The most distinctive residue at this site on the target, a bacterial cyclase, is an arginine with an aspartate close by on either side. Its long side chain offers both a surface to pack against and a positive tip, so a binder has to deal with opposite charges in a small space. The binder here is a helical minibinder of 82 residues. Nothing below was measured: the structures and the effects on binding all come from a structure prediction model.

The target sequence, which may be one domain of the protein: MIQYEYEQLNQLIDLTLTLGGDRITAVPGLTTVETTPLQTHETHARSNTKLTLPTHIGTHVDAPYHFVETGKTIDEMPLEKFVGPAILVDLRDCFQSQSPISKQDLLEALQEQSIKQKIVVLFTGWAETNSGKDNYYSSGPYLSNEAALFLRDSSIKAVAIDFPIDKHPKTSKSTKTDFPAHRILLTAEIPIIENLINLHLLISKTFSIWALPLKLKNGDGTATRAVAVIN

The starting binder: SALRELYEPGIAIFSKQAAQSVAGLSDEQRTDYFGYLNPYRKFFRRHAFQLDAGDPEERELKALVRRVIAAIDKIQNKLLDR

Structure prediction before any mutation:
Amino acid sequence: MIQYEYEQLNQLIDLTLTLGGDRITAVPGLTTVETTPLQTHETHARSNTKLTLPTHIGTHVDAPYHFVETGKTIDEMPLEKFVGPAILVDLRDCFQSQSPISKQDLLEALQEQSIKQKIVVLFTGWAETNSGKDNYYSSGPYLSNEAALFLRDSSIKAVAIDFPIDKHPKTSKSTKTDFPAHRILLTAEIPIIENLINLHLLISKTFSIWALPLKLKNGDGTATRAVAVIN
Amino acid sequence: SALRELYEPGIAIFSKQAAQSVAGLSDEQRTDYFGYLNPYRKFFRRHAFQLDAGDPEERELKALVRRVIAAIDKIQNKLLDR
């Protein structure tokens, strides 16, 4: 068992959108990913690129500071929040619902499974089918307040999602009453791992999530290379 | 029972669909098919939640309805596979 384990045991599944690729939808009011050659193989016999992006684009993680003025920044968050045993909560039947995802929807998808101390992966299929489209943030599923409170009160490590999680306001100018699910979770220091893909490959599997952030000084969030490690 | 007469045909219908290729469907057709399945999946998931695993007769029914859900899940999984 132990001697050839990389070919037998620990398959990695990449859950990450390609930054600068066709499947990136910018959050309304923010810019997208930009790359600028600084040095090229033609001019310098090597390649170096300037990367310019919002902290909240593509597959990324949110720190409490994103919505909580006194909250921890991404470089202050303990690493164990972003790595560990995970559970897939299959919400594919909420993909095109006109109602927010309810606490009852979560309970029905979980059955009797415990989410305590887990990275909880909420799977709808939304990002897989709609990431990169103009409607990604305007037409996606979102959590009810009661669903977010249930997650907050369940002693979880983090929430990982493939949908916007909140109904976005019609303009980029928001108030403290907007984004209630983000505010509920981040006030409790539960980070949010956003815009995952390939979640359908995790169905019926036991896995861990690795979604370490960049160590960005005073960051409100950063891009991550999110992966599932199949047990 | 009446529930068995609902679940057994559901297994047959959705297992037959799950065996079919989705490779010829456009992105729009895939999204429409995915959405078509959602009311059925939600209906059977609620049944599975309400059935009591502690009751031997309901445990058997729960196993049957879970097979319907699994067949729907196979279809949806193919529709998401790029």

In the starting model, the binder's second helix presents Arg41, Lys42, Arg45 and Arg46 to an acidic patch made of target Asp90, Asp93, Asp105 and Glu108. Its third helix runs past target Arg92, the arginine just described, towards His200. Each step is made on the best design so far, which I'll call the parent, and is compared with it.

Step 1 pairs A48Q in the second helix with L80M in the third, and is predicted to impair binding. Binder Ala48 only grazes target Gln111, whereas Leu80 nestles among target Phe123, Gly125, Glu128 and His200. The variant has no reliable placement, so its new contacts are unknown. Flexible methionine may fill that spot less well than branched leucine, but either substitution could be responsible.

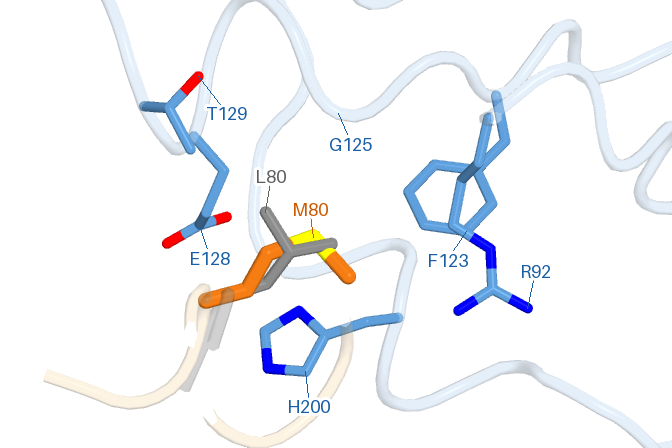
L80M beside target Phe123, Gly125, Glu128 and His200, with the old side chain in gray, the new one in orange and target residues in blue. Here and below, any dashes link polar atoms that lie close in one sampled model; the description keeps to bonds found in a majority of the models.

Step 2, N38T with R41K, gives a large predicted loss. On the parent's second helix, Asn38 hydrogen-bonds to the backbone of target Arg92, and Arg41 forms salt bridges with target Asp90 and Asp93. The model cannot place the variant with confidence. Lysine keeps the charge but lacks arginine's broad guanidinium group, and β-branched threonine is a poor helix former, so both are plausible causes.

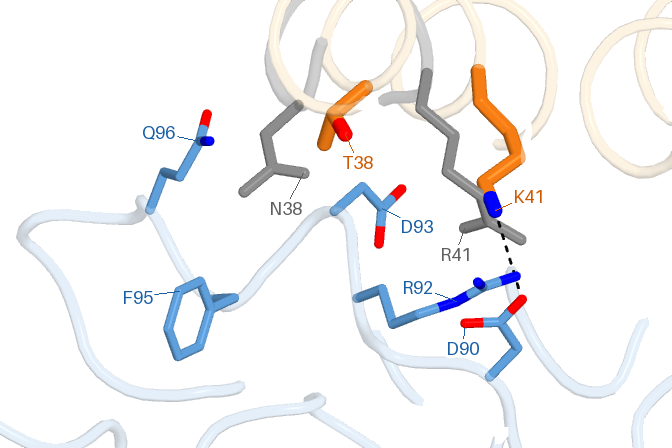
R41K and N38T near target Asp90, Arg92 and Asp93.

In step 3, G35W, R41Y and Q76D together are expected to hurt badly. In the parent, Gly35 lies at the fringe near target Gln96, Arg41 pairs with the target aspartates, and Gln76 rests against target Arg92. No dependable complex emerges. Removing a positive charge and adding a negative one probably suits this acidic surface poorly, though the bulky tryptophan could also matter.

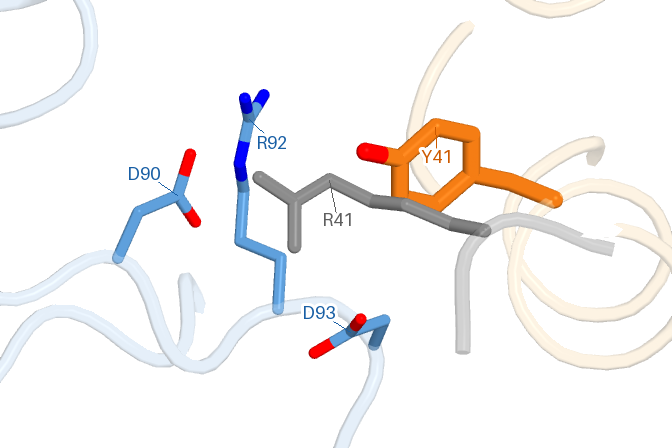
R41Y with target Asp90, Arg92 and Asp93.

Step 4 combines R66L, D73Y and D81E, and is predicted to be very harmful. Binder Arg66 and Asp81 only brush target Gln111 and His200, respectively, while Asp73 on the third helix forms a salt bridge with target Arg92. Tyrosine cannot supply that charge, which makes D73Y my main suspect, but the variant's position is too uncertain to check.

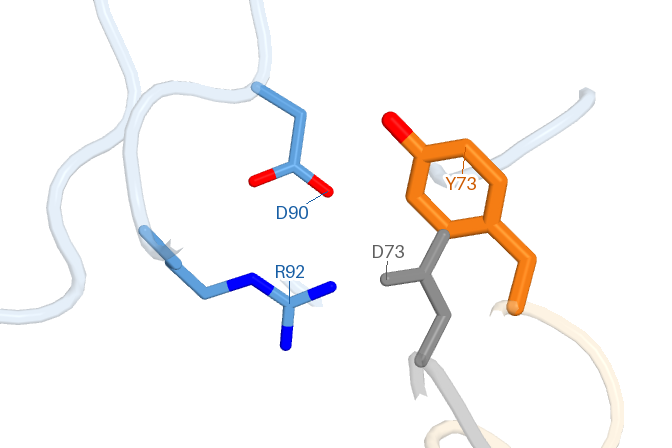
D73Y next to target Asp90 and Arg92.

A large predicted loss follows from K42R and R45H in step 5. Binder Lys42 pairs with target Asp105, and binder Arg45 bridges target Asp93 and Asp105 while hydrogen-bonding to the backbone of Asp90. There is no trustworthy model of the new contacts. Histidine is shorter than arginine and mostly neutral, so it seems a likelier problem than the charge-preserving K42R.

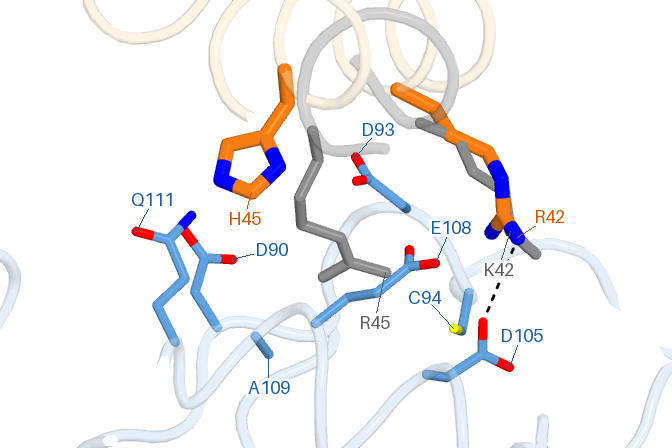
R45H and K42R facing target Asp90, Asp93, Asp105 and Glu108.

Step 6 makes R41Y, D73F and N77D, which are predicted to impair binding severely. Aromatic rings replace the binder's charged partners for target Asp90, Asp93 and Arg92, and an acid replaces the asparagine lying against target His200. The variant finds no convincing position, plausibly because both helices give up complementary charges at once.

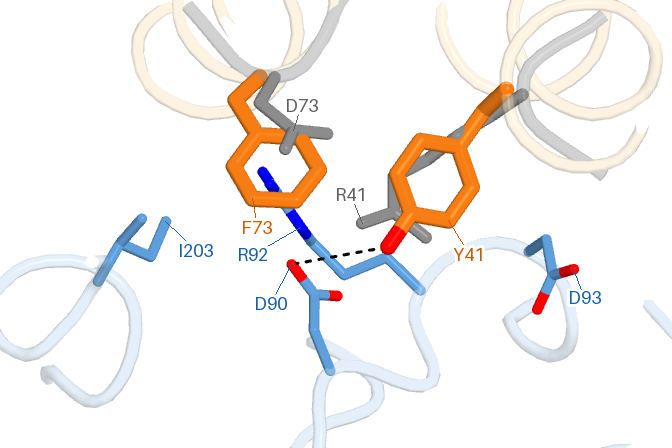
R41Y and D73F around target Asp90, Arg92 and Asp93.

Step 7 is the single substitution F34Y, and it is expected to hurt. Binder Phe34, on the second helix, lies against target Arg92 and Phe95. Tyrosine adds only a hydroxyl, yet the modelled complex becomes unreliable. There may be no room or no hydrogen-bond partner for a polar tip here.

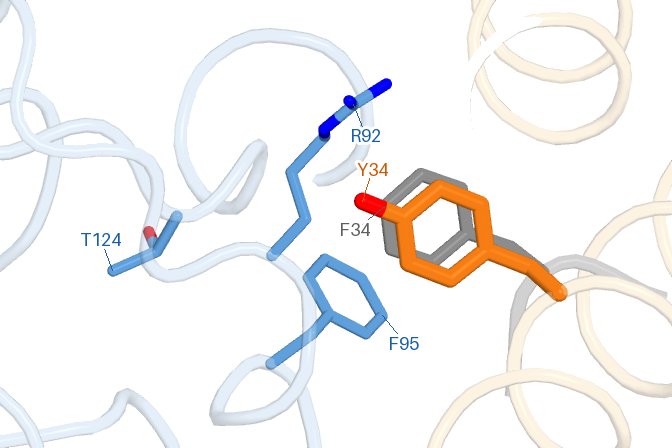
F34Y beside target Arg92, Phe95 and Thr124.

Step 8 puts T31K and A38 in place of Asn38 (N38A) on the second helix, for a large predicted gain. Binder Thr31 hardly reaches the target, but Lys31 lies against target Phe95 and Thr129, despite the like charge of target Lys133 nearby. Binder Ala38 gives up the hydrogen bond to the backbone of target Arg92 and stays against Asp93. Elsewhere, binder Glu28 gains a salt bridge with target Lys133.

Lysine's reach may extend the interface, and small, helix-favoring alanine may let the helix seat better, but their shares cannot be separated. Both substitutions are carried forward in the new parent.

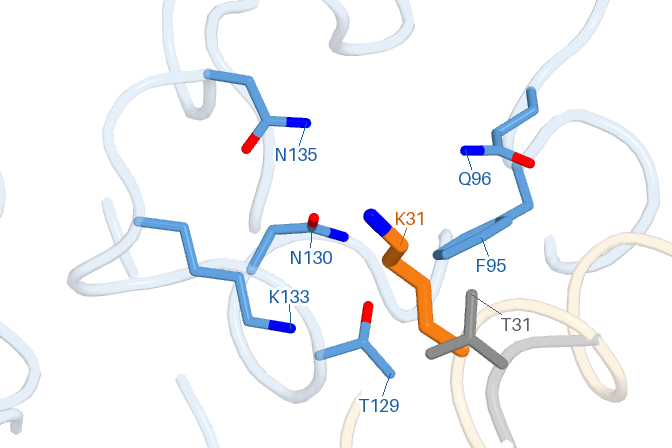
T31K near target Phe95, Thr129, Asn130 and Lys133.

N77T, in step 9, is predicted to improve binding. In the current parent, Asn77 on the third helix hydrogen-bonds to target Arg92. Threonine keeps that bond and also touches target His200, although binder Leu80 slips away from target Gly125. Having both a hydroxyl and a methyl probably lets it serve a polar neighbor and a ring together. This variant becomes the parent.

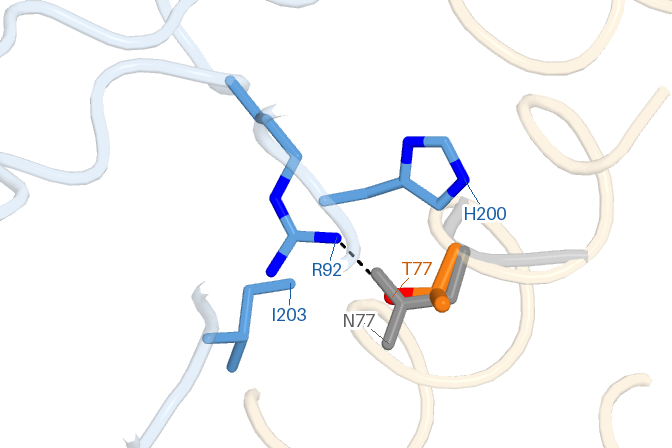
N77T with target Arg92, His200 and Ile203.

Step 10 brings Y36L, A38F and D73N, and the predicted loss is large. Binder Tyr36 is marginal to the interface, Ala38 sits against target Asp93, and Asp73 pairs with target Arg92. The variant cannot be positioned reliably. Crowding at position 38 and neutralizing position 73 are both reasonable explanations.

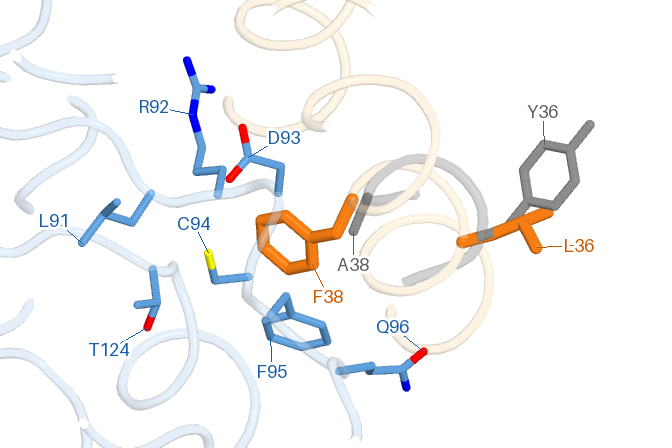
A38F and Y36L, laid onto the parent's pose, near target Arg92, Asp93, Phe95 and Gln96.

Step 11 brings G10S, F34L and Q76M, and the set is expected to help. Position 10, on the binder's first helix, has no consistent target contact before or after. Binder Leu34 keeps target Phe95 as a neighbor but no longer touches Arg92, while Met76 lies along target Arg92 as the glutamine did. Binder Leu80 regains target Gly125, and Asp73 loses its backbone hydrogen bond to target Arg92.

Methionine may match the arginine's hydrocarbon stem better, and leucine keeps position 34 nonpolar, unlike the earlier tyrosine. No substitution is isolated, however, and all three pass into the new parent.

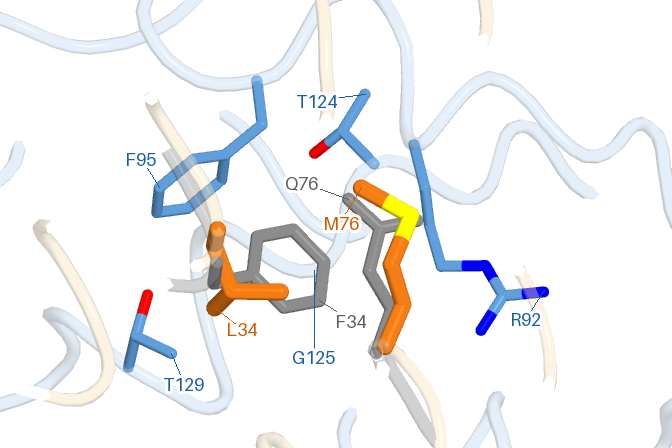
F34L and Q76M around target Arg92 and Phe95.

Step 12 tests A38Y alone, which is predicted to be very harmful. Where the binder's alanine touches only target Asp93, tyrosine spreads across Arg92, Asp93, Phe95 and Gln96. Meanwhile binder Leu34 loses target Phe95, and Lys31 loses the hydrogen bond it makes to target Asn130 in this parent. The ring seems to wedge this end of the helix out of place, showing how a side chain can gain contacts at its neighbors' expense.

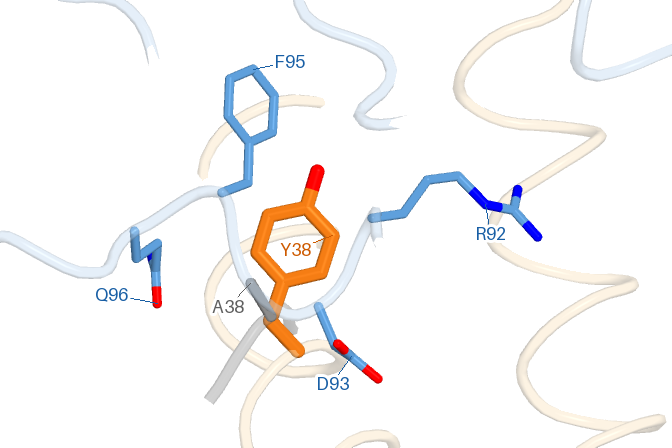
A38Y against target Arg92, Asp93, Phe95 and Gln96.

With A38Q and R82M, step 13 gives a predicted loss. Binder Gln38 hydrogen-bonds to the backbone of target Arg92, as the original asparagine did, and touches Asp93 and Phe95, but binder Leu34 again loses target Phe95. At the binder's tail, Met82 rests on target Thr129, giving up the arginine's contact with target Arg23 and its hydrogen bond to the backbone of Glu128. This fits a preference for a small residue at 38, though the tail may contribute.

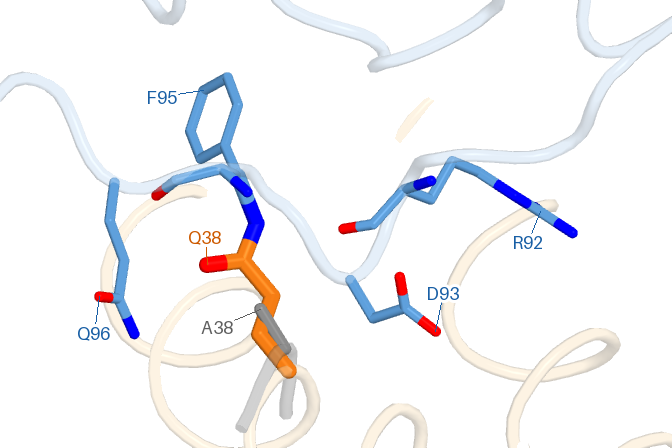
A38Q beside target Arg92, Asp93, Phe95 and Gln96.

Step 14, K42F, is predicted to impair binding sharply. The parent's lysine lies against target Asp93 and forms a salt bridge with Asp105, and with phenylalanine the model settles on no clear arrangement. The loss belongs to this one substitution, most likely because a nonpolar ring offers nothing to the surrounding carboxylates.

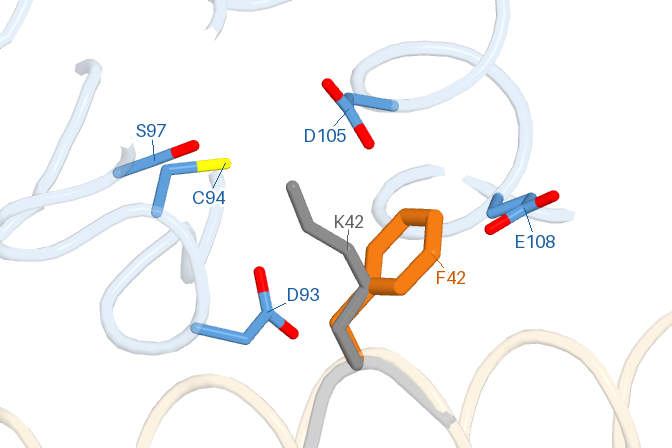
K42F, overlaid on the parent's pose, with target Asp93, Asp105 and Glu108.

In step 15, R45L and D81N are expected to hurt a great deal. In this parent, Arg45 forms salt bridges with target Asp93, Asp105 and Glu108, and Asp81 in the tail hydrogen-bonds to target His200. The variant's contacts cannot be read with confidence. Asparagine could still make a hydrogen bond, whereas leucine cannot pair with any acid, so I suspect R45L.

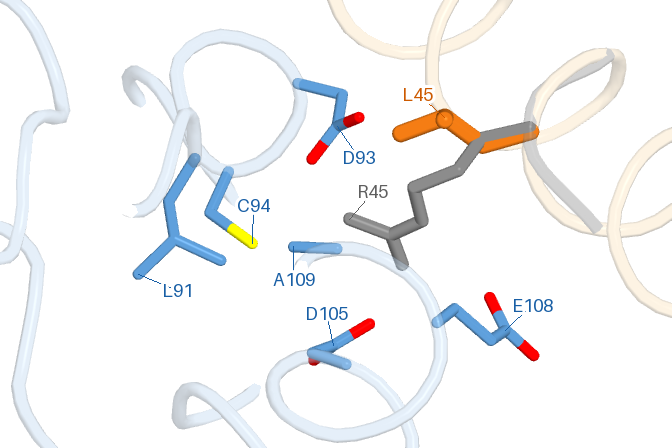
R45L, laid onto the parent's pose, among target Asp93, Asp105 and Glu108.

Step 16 changes the binder's C-terminal end with L80D, D81Y and R82Q, producing a large predicted loss. Binder Asp80 leaves the leucine's spot among target Phe123, Gly125, Glu128 and His200, and only skims Arg92 and Thr129. Binder Tyr81 leans on target Glu128 and His200 in place of the old hydrogen bond, and Gln82 makes no lasting contact. An acid at 80 is probably unwelcome beside a phenyl ring and a glutamate.

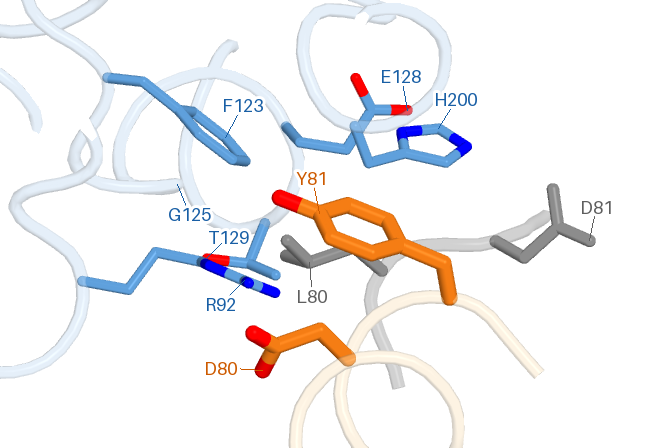
L80D and D81Y near target Phe123, Gly125, Glu128 and His200.

Step 17, L80A, is predicted to be strongly harmful. Alanine still reaches target His200 but not Phe123, Gly125 or Glu128, and binder Arg82 drifts from target Arg23. Since alanine suits a helix and adds no charge, the likely cause is the missing nonpolar bulk.

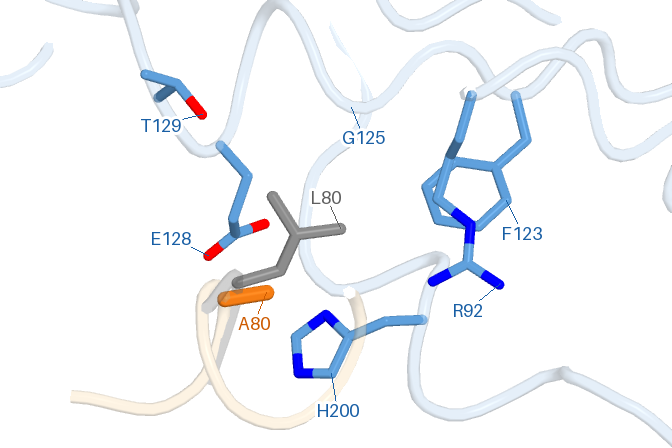
L80A with target Phe123, Gly125, Glu128 and His200.

The best design overall is the one from step 11, carrying G10S, T31K, F34L, N38A, Q76M and N77T. It shows a large predicted gain over the start, and its interface is modelled with confidence.

Its sequence: SALRELYEPSIAIFSKQAAQSVAGLSDEQRKDYLGYLAPYRKFFRRHAFQLDAGDPEERELKALVRRVIAAIDKIMTKLLDR

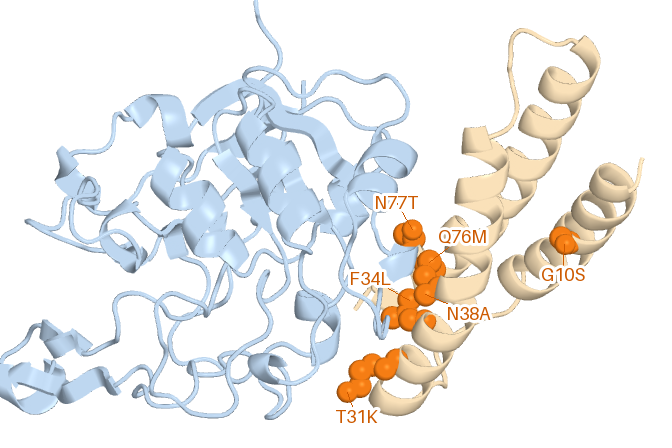
The whole final complex, with the target in pale blue, the binder in pale orange and the side chains that differ from the start as orange spheres.

For this target, the predictions favor long, positive side chains at binder positions 41, 42 and 45, facing target Asp90, Asp93, Asp105 and Glu108. Only Lys42 is tested alone, and binder Arg46 joins the same patch but is never varied. Around target Arg92, they favor a mixed set of binder residues: an acid at 73, threonine at 77 to hydrogen-bond while touching target His200, and possibly methionine at 76. Binder position 80 does best with leucine against target Phe123 and its neighbors. Near target Asp93, Phe95 and Asn130, the favored binder has a small alanine at 38, a nonpolar residue at 34 and a lysine at 31, though the lysine's own contribution is not isolated.

The predictions argue against bulk at binder position 38, tyrosine at 34, a small or acidic residue at 80, and uncharged replacements at 41, 42, 45 or 73, bearing in mind that several of these are seen only alongside other substitutions.